# Reading a minibinder's interface with an avidin family protein

The surface this binder covers is a strand-lined pocket, rich in aromatic side chains, together with the loops around its mouth. It belongs to an avidin family protein from Pseudomonadota, and the binder is a 93-residue minibinder.

Target sequence: MARDRVLRRCVMNWIGTWRNQYGSTLSITDDKEGAIRGVFSTALQDSAFFGHDLPVSGVWFGDCINFAFGISNDRVTVICSFTGMLRDGKLQTVWHVVTSQAPRQGSRSSESGWAHAVQTNADTFERVAG

Starting binder: NDGGRLTAEDLEELARLARNAIMLPEPEEVAEIVEEALGEPLPEVVRELARALEEEDTPQAVARALIRLSERGKLSRSQAMILGRRLFKQPHM

Predicted starting complex, target first:
């Protein structure tokens, strides 16, 4: 009885498609043994992440979840990480975006990137009803 | 909005887009961005934006280039704002 309740609390089904308030999708395809794998795709055309199906990796424990993804080229690396929890059937998250940027060779390079190097906000995801 | 002058409201929006940007295009991508966004090649505009990226590579330099191009009549008001929204990649998802 008590052991069964503990095991059920540790086993959640995160598999499926989740959609945030902008229409962007998180498709979770693997949640075995506390891991998260899937794909994120933003609907926002002015996002730095637009136009990509971004592999996500993360962890979960009970009703709490983390997942992250990134993009990079020779000079810019960006990581986005979400941490959140289920509340009333909605995944409430906070996210952080960090950007590391190397100066272009030959430019007068600037270190003004700190202001946009760390940003944070909140997204709410709902499971897509099938 | 074909006068080429940005309003105070436009300048505030460009400043916000530049401040929040986390990524800029590569100089060699500018021609495609301009053609896709505005429907015409505008080689002087492309050259000025690519130069800002090559020489300074900051959102502020790109914003100044857009403002100068608008003041010189090379971009209409709406064209400058359309490009600002396409060049300044935002963090939101």
């Amino acid at each position: 009885m008590a052991r069964d309740r503990v095991l059920r609390r540790c086993v959640m089904n995160w598999i499926g498609t989740w959609r945030n308030q902008y229409g962007s999708t998180l498709s979770i395809t693997d949640d075995k043994e506390g891991a998260i794998r899937g794909v994120f795709s933003t609907a926002l055309q002015d996002s730095a992440f637009f136009g990509h199906d971004l592999p996500v990796s993360g962890v979960w424990f009970g009703d709490c979840i983390n997942f992250a993804f990134g993009i990079s080229n020779d000079r810019v690396t960006v990581i986005c990480s979400f941490t959140g929890m289920l509340r009333d059937g909605k995944l409430q998250t906070v996210w952080h975006v960090v950007t590391s940027q190397a100066p272009r060779q030959g430019s007068r390079s600037s270190e003004s990137g700190w202001a946009h190097a760390v940003q944070t906000n909140a997204d709410t995801f709902e499971r897509v009803a099938g | 909005n074909d006068g080429g002058r940005l309003t105070a409201e436009d300048l505030e929006e460009l400043a916000r887009l530049a401040r929040n940007a986390i990524m800029l295009p590569e100089p060699e991508e500018v021609a495609e961005i301009v053609e896709e966004a505005l429907g015409e090649p505008l080689p002087e505009v492309v050259r000025e934006l690519a130069r800002a990226l090559e020489e300074e590579d900051t959102p502020q330099a790109v914003a100044r280039a857009l403002i100068r191009l608008s003041e010189r009549g090379k971009l209409s008001r709406s064209q400058a704002m359309i490009l600002g929204r396409r060049l300044f990649k935002q963090p939101h998802m």

All structures and outcomes here are computed predictions, plausible but untested by experiment.

At the start, the binder's last residue, Met93, sits among the target's Phe40, Phe49, Phe69, Cys80, Phe82 and Trp95. The binder's Gln90 and His92 run along the target's loop around Asp46, while its Glu26 and Asp57 form salt bridges with target Arg75 and Arg104. Each variant is compared with the parent sequence, the best design up to that point, and every replacement is in the binder.

## A21L, I22W, E54G and F88I

Do these replacements cost us any binding? Yes, the prediction is a loss. In the loop after the binder's first helix, Leu21 finds new packing around target Thr99 and Val118, but Trp22 gives up isoleucine's contact with target Ala48. The binder's Asn20 also loses its backbone hydrogen bond to target Gln119. The added bulk may unseat this loop.

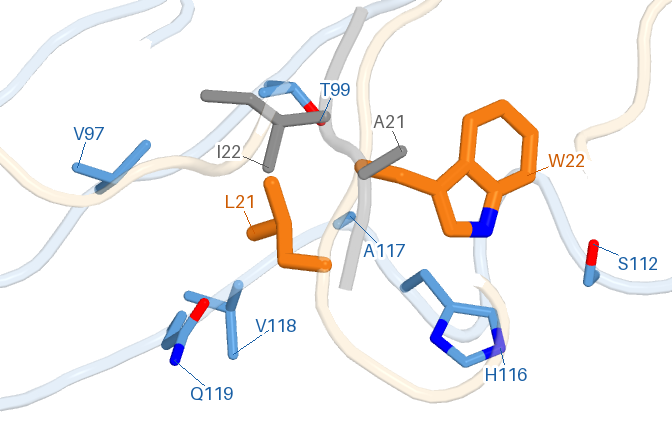
I22W and A21L near target Thr99, Val118 and Gln119, with old side chains gray, new ones orange and target residues blue. In every panel, a dashed line is a polar contact in that particular model; only those that persist from model to model count as bonds in the text.

## I22N, E26V, K89F and M93Y

Would this set mature affinity? No, predicted affinity erodes badly. No reliable bound structure emerges, so the new contacts are unknown. Val26 cannot make glutamate's salt bridges, and Tyr93 would bring a larger, hydroxyl-bearing ring to a mostly nonpolar pocket; either could contribute.

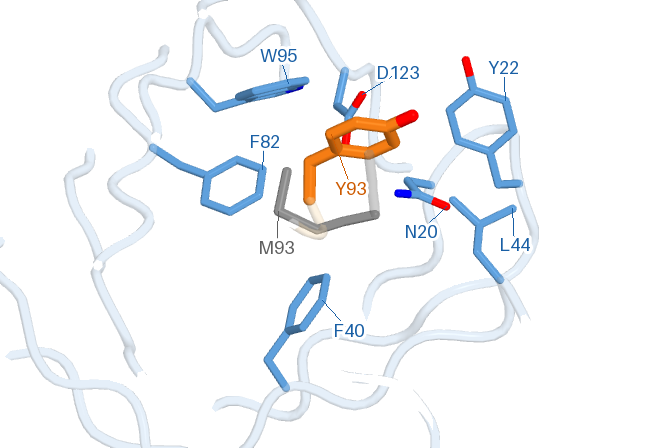
M93Y with target Phe40, Phe82, Trp95 and Asp123.

## I22L, E56D and P91E

Does this variant hold the target more tightly? Seemingly not; its modelled grip is far looser, and its placement is uncertain. The binder's Pro91 normally rests against target Gln119, so glutamate might both relax the tail and put charge near the pocket. The other two replacements also alter contacting residues and may share the blame.

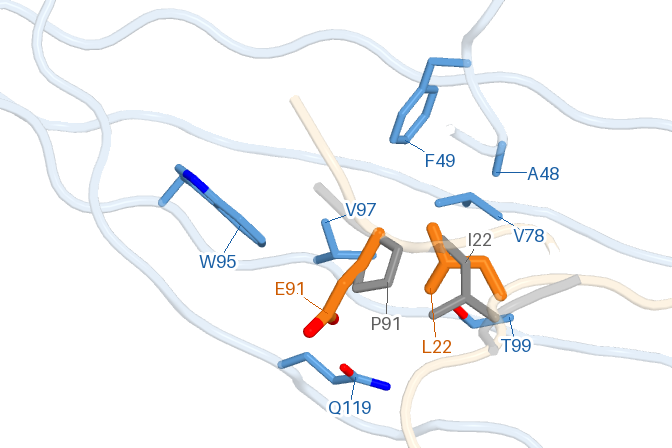
I22L and P91E with target Ala48, Trp95, Val97 and Gln119.

## N20K, M23V, P25K and F88Y

Is this combination an upgrade? No, it is a predicted downgrade. The binder's Met23 lies against target Ile71 and Val76, whereas the shorter Val23 meets target Trp114 instead, as does the new Tyr88. Those contacts apparently fail to make up for leaving the hydrophobic strand surface.

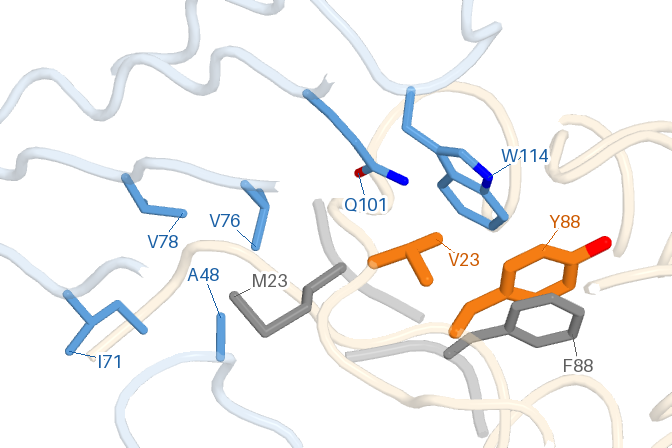
M23V and F88Y with target Ile71, Val76 and Trp114.

## K89M, Q90K, H92Y and M93V

Does rewriting the tail this way leave affinity intact? No, computed affinity drops. Lys90 adds a salt bridge to target Asp46, but Tyr92 abandons that residue and target Leu44 for target Tyr22, Trp95 and Asn121. Val93 no longer reaches target Cys80 or Trp95, suggesting an underfilled pocket.

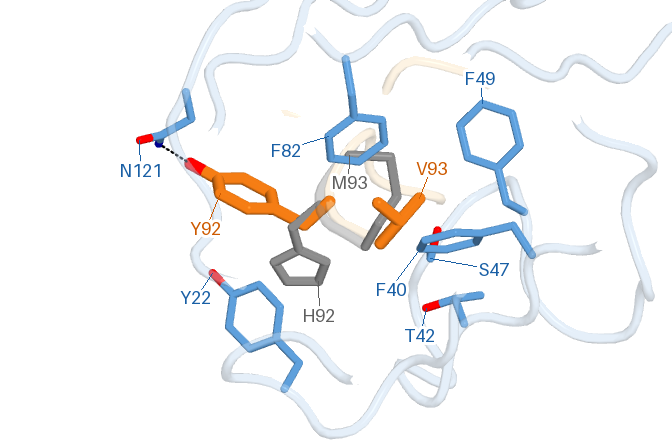
M93V and H92Y with target Tyr22, Phe40, Phe49 and Asn121.

## M23I, Q60N and H92K

Is there a binding cost to these changes? None is evident; predicted binding holds about level. Ile23 keeps target Ile71 and trades target Val76 for Ala48 and Val78. Lys92 still lies along target Leu44 and turns histidine's hydrogen bond to target Asp46 into a salt bridge. Similar chemistry seems to do similar work, and the parent sequence stays.

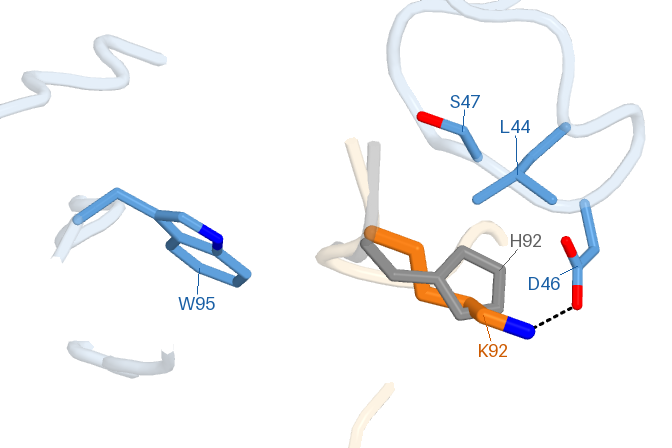
H92K with target Leu44, Asp46 and Ser47.

## I22L, E26T and M93F

Are these affinity-maturing replacements? No, affinity is expected to fall. Phe93 meets the same pocket walls as methionine, though its backbone loses a hydrogen bond to target Ser24. Thr26 only grazes target Arg75, giving up both salt bridges with little in return, which may outweigh Leu22's extra packing.

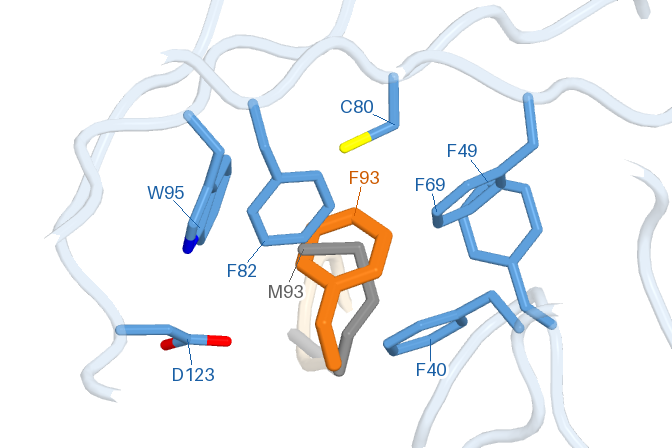
M93F with target Phe40, Phe49, Phe82 and Trp95.

## G4A, R19E and E26Y

Does this trio tighten the binder's hold? Seemingly yes, in the model. On the binder's first helix, Arg19 has no lasting partner, while Glu19 packs against target Ala115 and His116 and hydrogen-bonds to the histidine. Tyr26 gives up the salt bridges but lies against target Arg75 and hydrogen-bonds to target Asp74, a natural role for a ring with a polar tip. Ala4 makes no steady contact. The credit cannot be divided, and all three enter the parent sequence.

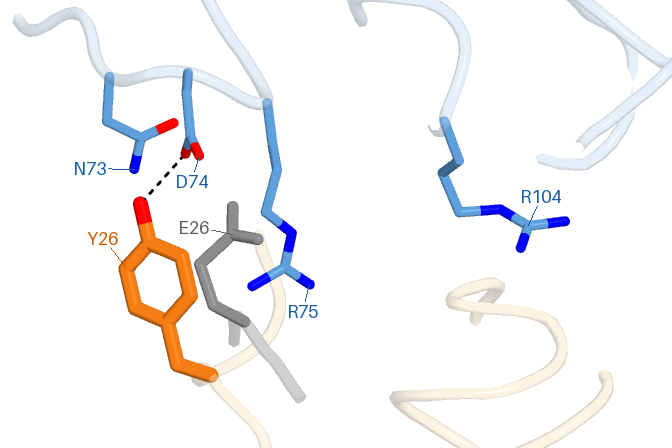
E26Y with target Asp74, Arg75 and Arg104.

## E54F, F88M and Q90Y

Do these replacements amount to an upgrade? No, they are computed to be a downgrade. Tyr90 preserves glutamine's backbone hydrogen bonds to target Asp46 and Ala48, and Phe54 adds one to target Arg104. The binder's Glu19 loses its packing on target His116, but the contacts offer no clear explanation.

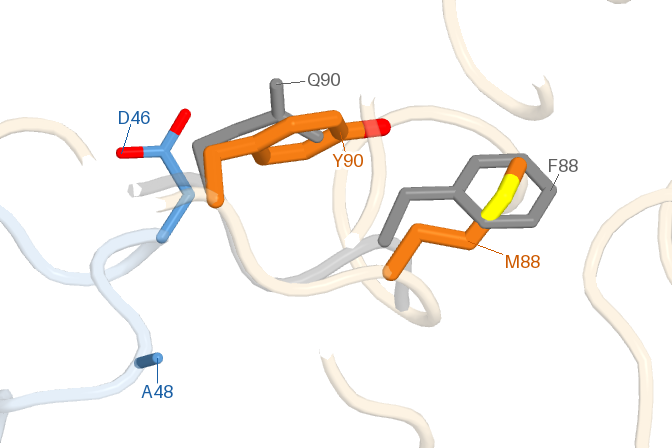
Q90Y and F88M with target Asp46 and Ala48.

## I22W, E56D and K89L

Does affinity survive these changes intact? No, predicted affinity drops sharply, and the complex cannot be modelled with confidence. In the parent sequence, Ile22 nestles among target Ala48, Val78 and Thr99, and Lys89 also touches that alanine. Tryptophan may be too large here, which would fit the earlier I22W variant.

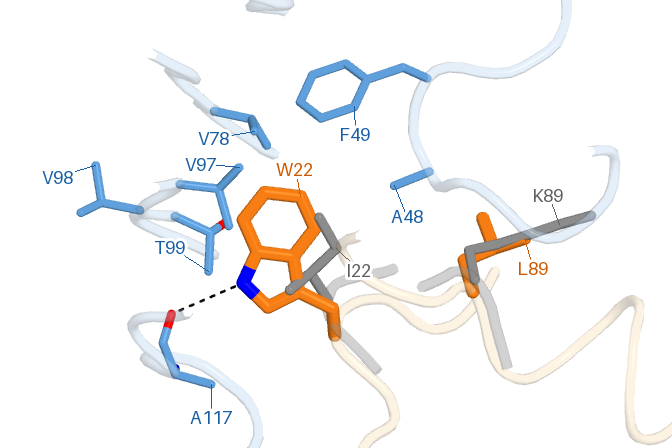
I22W and K89L with target Ala48, Val78 and Thr99.

## E19A, Y26F and R86M

Do we pay for this set in binding? Yes, the model shows a loss. Each replacement removes a hydrogen bond: Ala19 to target His116, Phe26 to target Asp74, and Met86 to target Gln45. Phe26 still packs against target Arg75, so the polar tips probably matter, at least collectively.

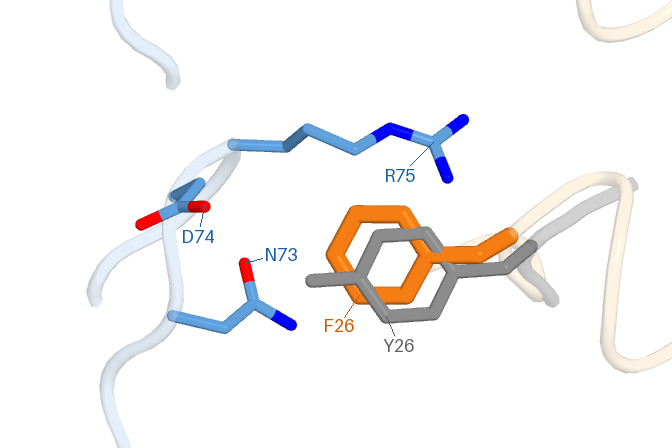
Y26F with target Asn73, Asp74 and Arg75.

## E56D, F88G, H92F and M93F

Would these count as affinity maturation? No, modelled affinity declines. Phe93 keeps the pocket contacts and adds target Val97, while Phe92 packs much as histidine does but cannot hydrogen-bond to target Asp46. That missing bond, or extra flexibility from Gly88, could explain why more contact brings no benefit.

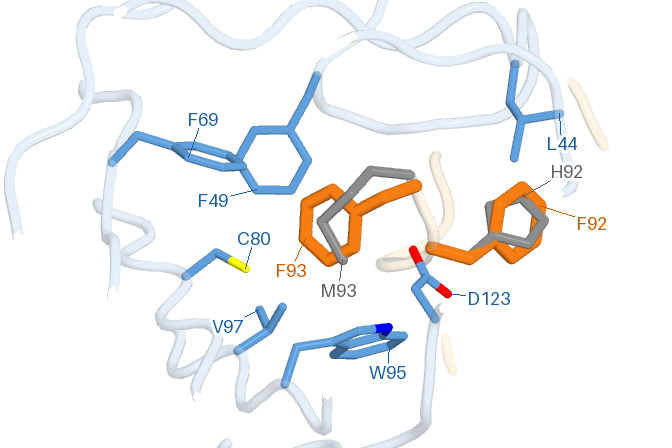
M93F and H92F with target Leu44, Phe49, Trp95 and Val97.

## L24F, E55D and D57S

Does this variant grip more firmly? Apparently not; the predicted hold is much weaker. Ser57 loses aspartate's salt bridge to target Arg75 and its packing on target Arg104. Phe24 leaves target Trp114, where leucine rests, and the binder's Pro59 leaves it too. Both charge pairing and hydrophobic contact thus disappear from this flank.

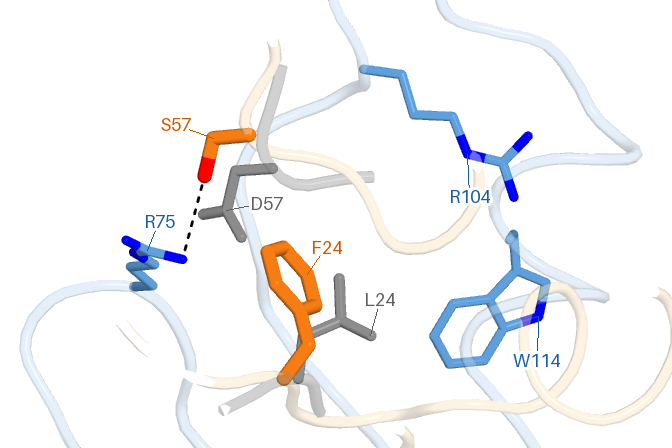
D57S and L24F with target Arg75, Arg104 and Trp114.

## L24F, E56Q, P59M and Q60P

Is this group an upgrade? No, the calculation makes it a downgrade. Neither Phe24 nor Met59 keeps its predecessor's contact with target Trp114. The binder's Asp57, though unchanged, lets go of target Arg75 and Arg104. Moving the proline at the start of the binder's fourth helix may reshape the loop that presents it.

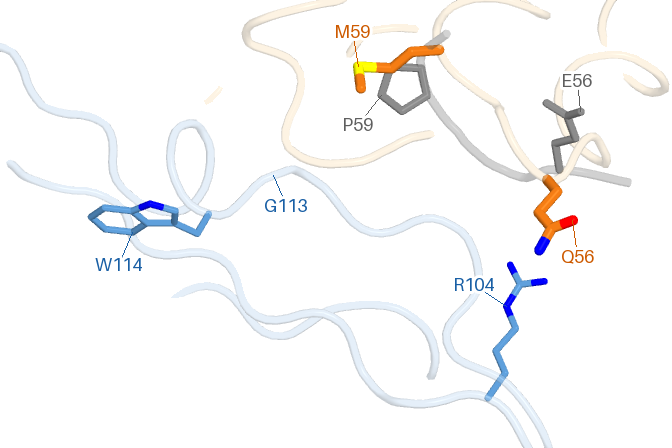
E56Q and P59M with target Arg104, Gly113 and Trp114.

## L53M, D57P, R85L and F88Y

Is affinity left intact here? No, it is predicted to fall steeply. Pro57 loses aspartate's contacts with target Arg75 and Arg104, and the binder's Glu29 and Glu54 pair with those arginines instead. Meanwhile, its first helix loses hydrogen bonds to target His116 and Gln119. The binder appears to shift, so the new salt bridges come at a price.

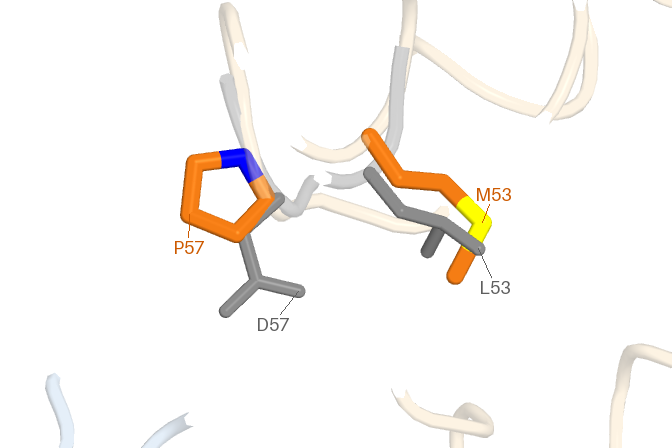
D57P and L53M, with the old binder laid onto the new pose and no target residue close enough to draw.

## N20L, P25L, R86Y and Q90K

Does this combination cost binding? Yes, the expected loss is large. Leu20 and Leu25 keep their backbone hydrogen bonds, and Lys90 gains a salt bridge to target Asp46, but Tyr86 loses target Gln45. The binder's Met23 also leaves target Ala48, Ile71 and Val76, with its Leu24 partly taking over. Removing the rigid proline may let this loop slip.

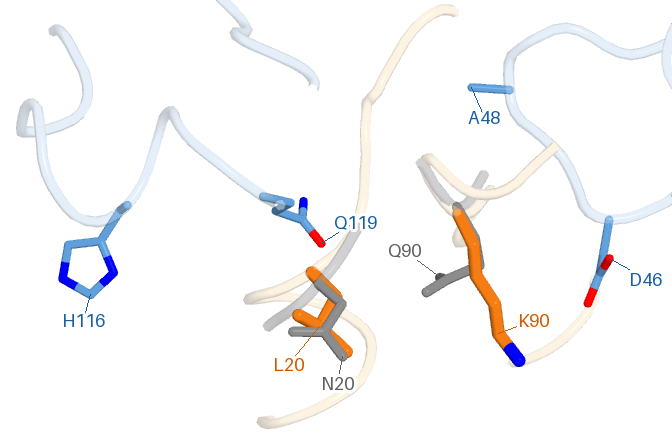
Q90K and N20L with target Asp46, Ala48 and Gln119.

## E12R, E55K, Q60E and F88M

Does this set mature affinity? Yes, predicted affinity improves. Arg12, Lys55 and Glu60 have no steady target partner, and Met88 only brushes target Asp46. Elsewhere, the binder's Asp57 gains a backbone hydrogen bond to target Trp114 and its Arg86 packs against target Gln45, though its Pro91 leaves target Trp95. The benefit is probably indirect, and all four join the parent sequence.

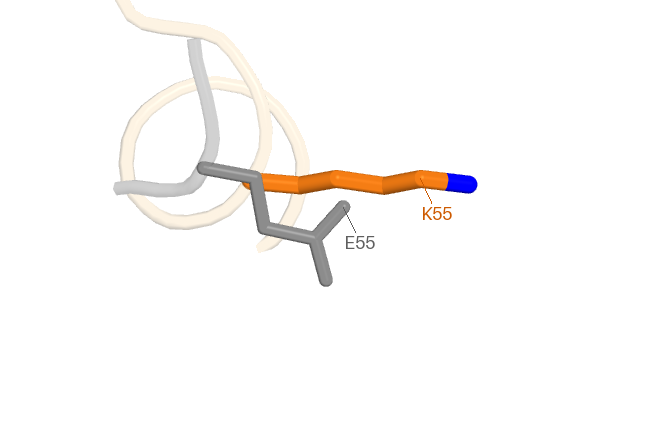
E55K, with no target residue close enough to draw.

## E19Q, I22L, Y26F and M93W

Does the binder now hold on more tightly? Seemingly not; its computed grip loosens greatly. Trp93 stays in the pocket but exchanges target Phe69 for Val97, perhaps because its ring fits differently. Leu22 loses target Val78 and Thr99, Phe26 loses target Asp74, and Gln19 bonds to target His116 only through backbone. These chemically modest losses may add up.

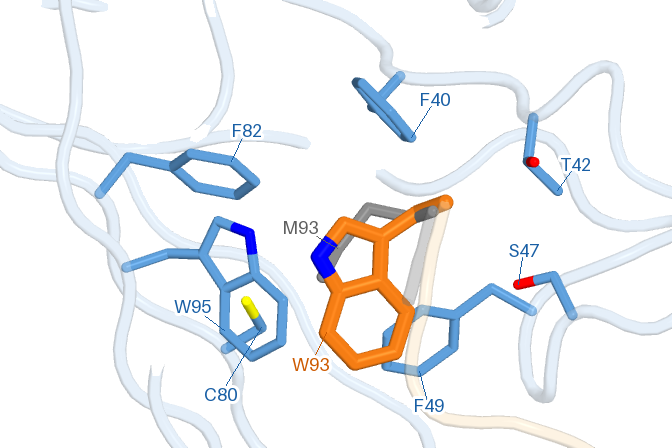
M93W with target Phe40, Phe49, Phe82 and Trp95.

## N20T, M23R and M93H

Are these replacements an upgrade? No, they are a severe predicted downgrade, with no trustworthy binding arrangement. The binder's Met23 and Met93 both occupy hydrophobic sites, where charged arginine and polar histidine would likely be costly to bury.

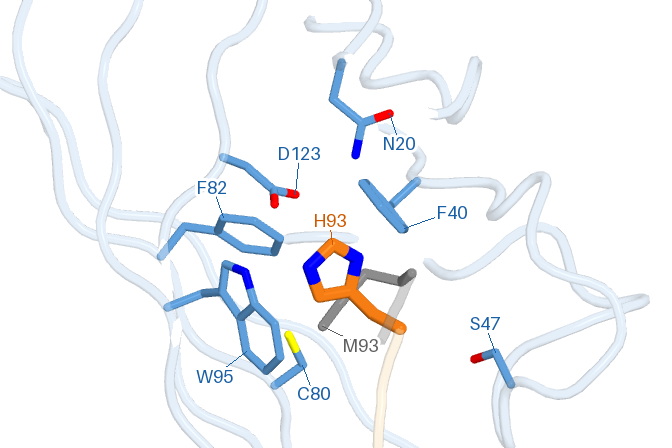
M93H with target Phe40, Cys80, Phe82 and Trp95.

## What this target wants from a binder

The best design carries G4A, E12R, R19E, E26Y, E55K, Q60E and F88M. It is predicted to bind far better than the start, with a confidently modelled interface.

Final binder: NDGARLTAEDLRELARLAENAIMLPYPEEVAEIVEEALGEPLPEVVRELARALEKEDTPEAVARALIRLSERGKLSRSQAMILGRRLMKQPHM

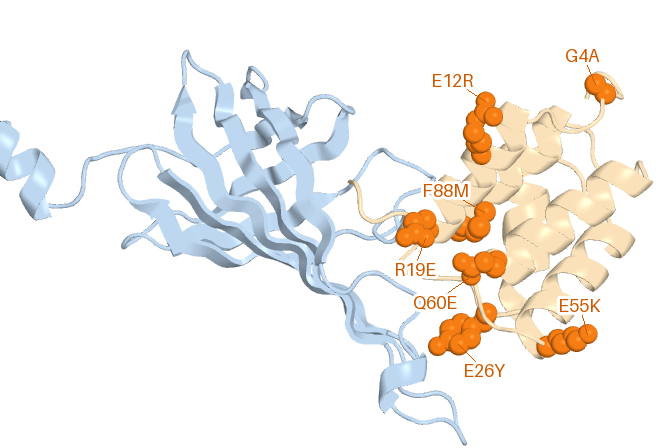
The final complex, with the target pale blue, the binder pale orange and side chains that differ from the start as orange spheres.

Because replacements always come in groups, lessons about single positions remain inferences. The predictions favor a flexible, nonpolar Met93 in the target's aromatic pocket; every variant with a smaller or aromatic residue there fares worse. Leading into it, they favor the binder's Pro91, backbone pairing through position 90, and histidine or possibly lysine at 92 to engage target Asp46.

On the neighboring strands, they favor the binder's Ile22 and a hydrophobic methionine or isoleucine at 23. Around the rim, they favor binder Glu19 at target His116, Tyr26 at target Asp74 and Arg75, and Arg86 at target Gln45. The binder's Asp57 suits the target's arginines, with its Leu24 and Pro59 against target Trp114.

The predictions argue against extra bulk at binder positions 22 and 24, polar groups in the hydrophobic sites, stripping hydrogen-bonding tips, and replacing the interface prolines. A new contact seldom seems to help when it displaces an established one.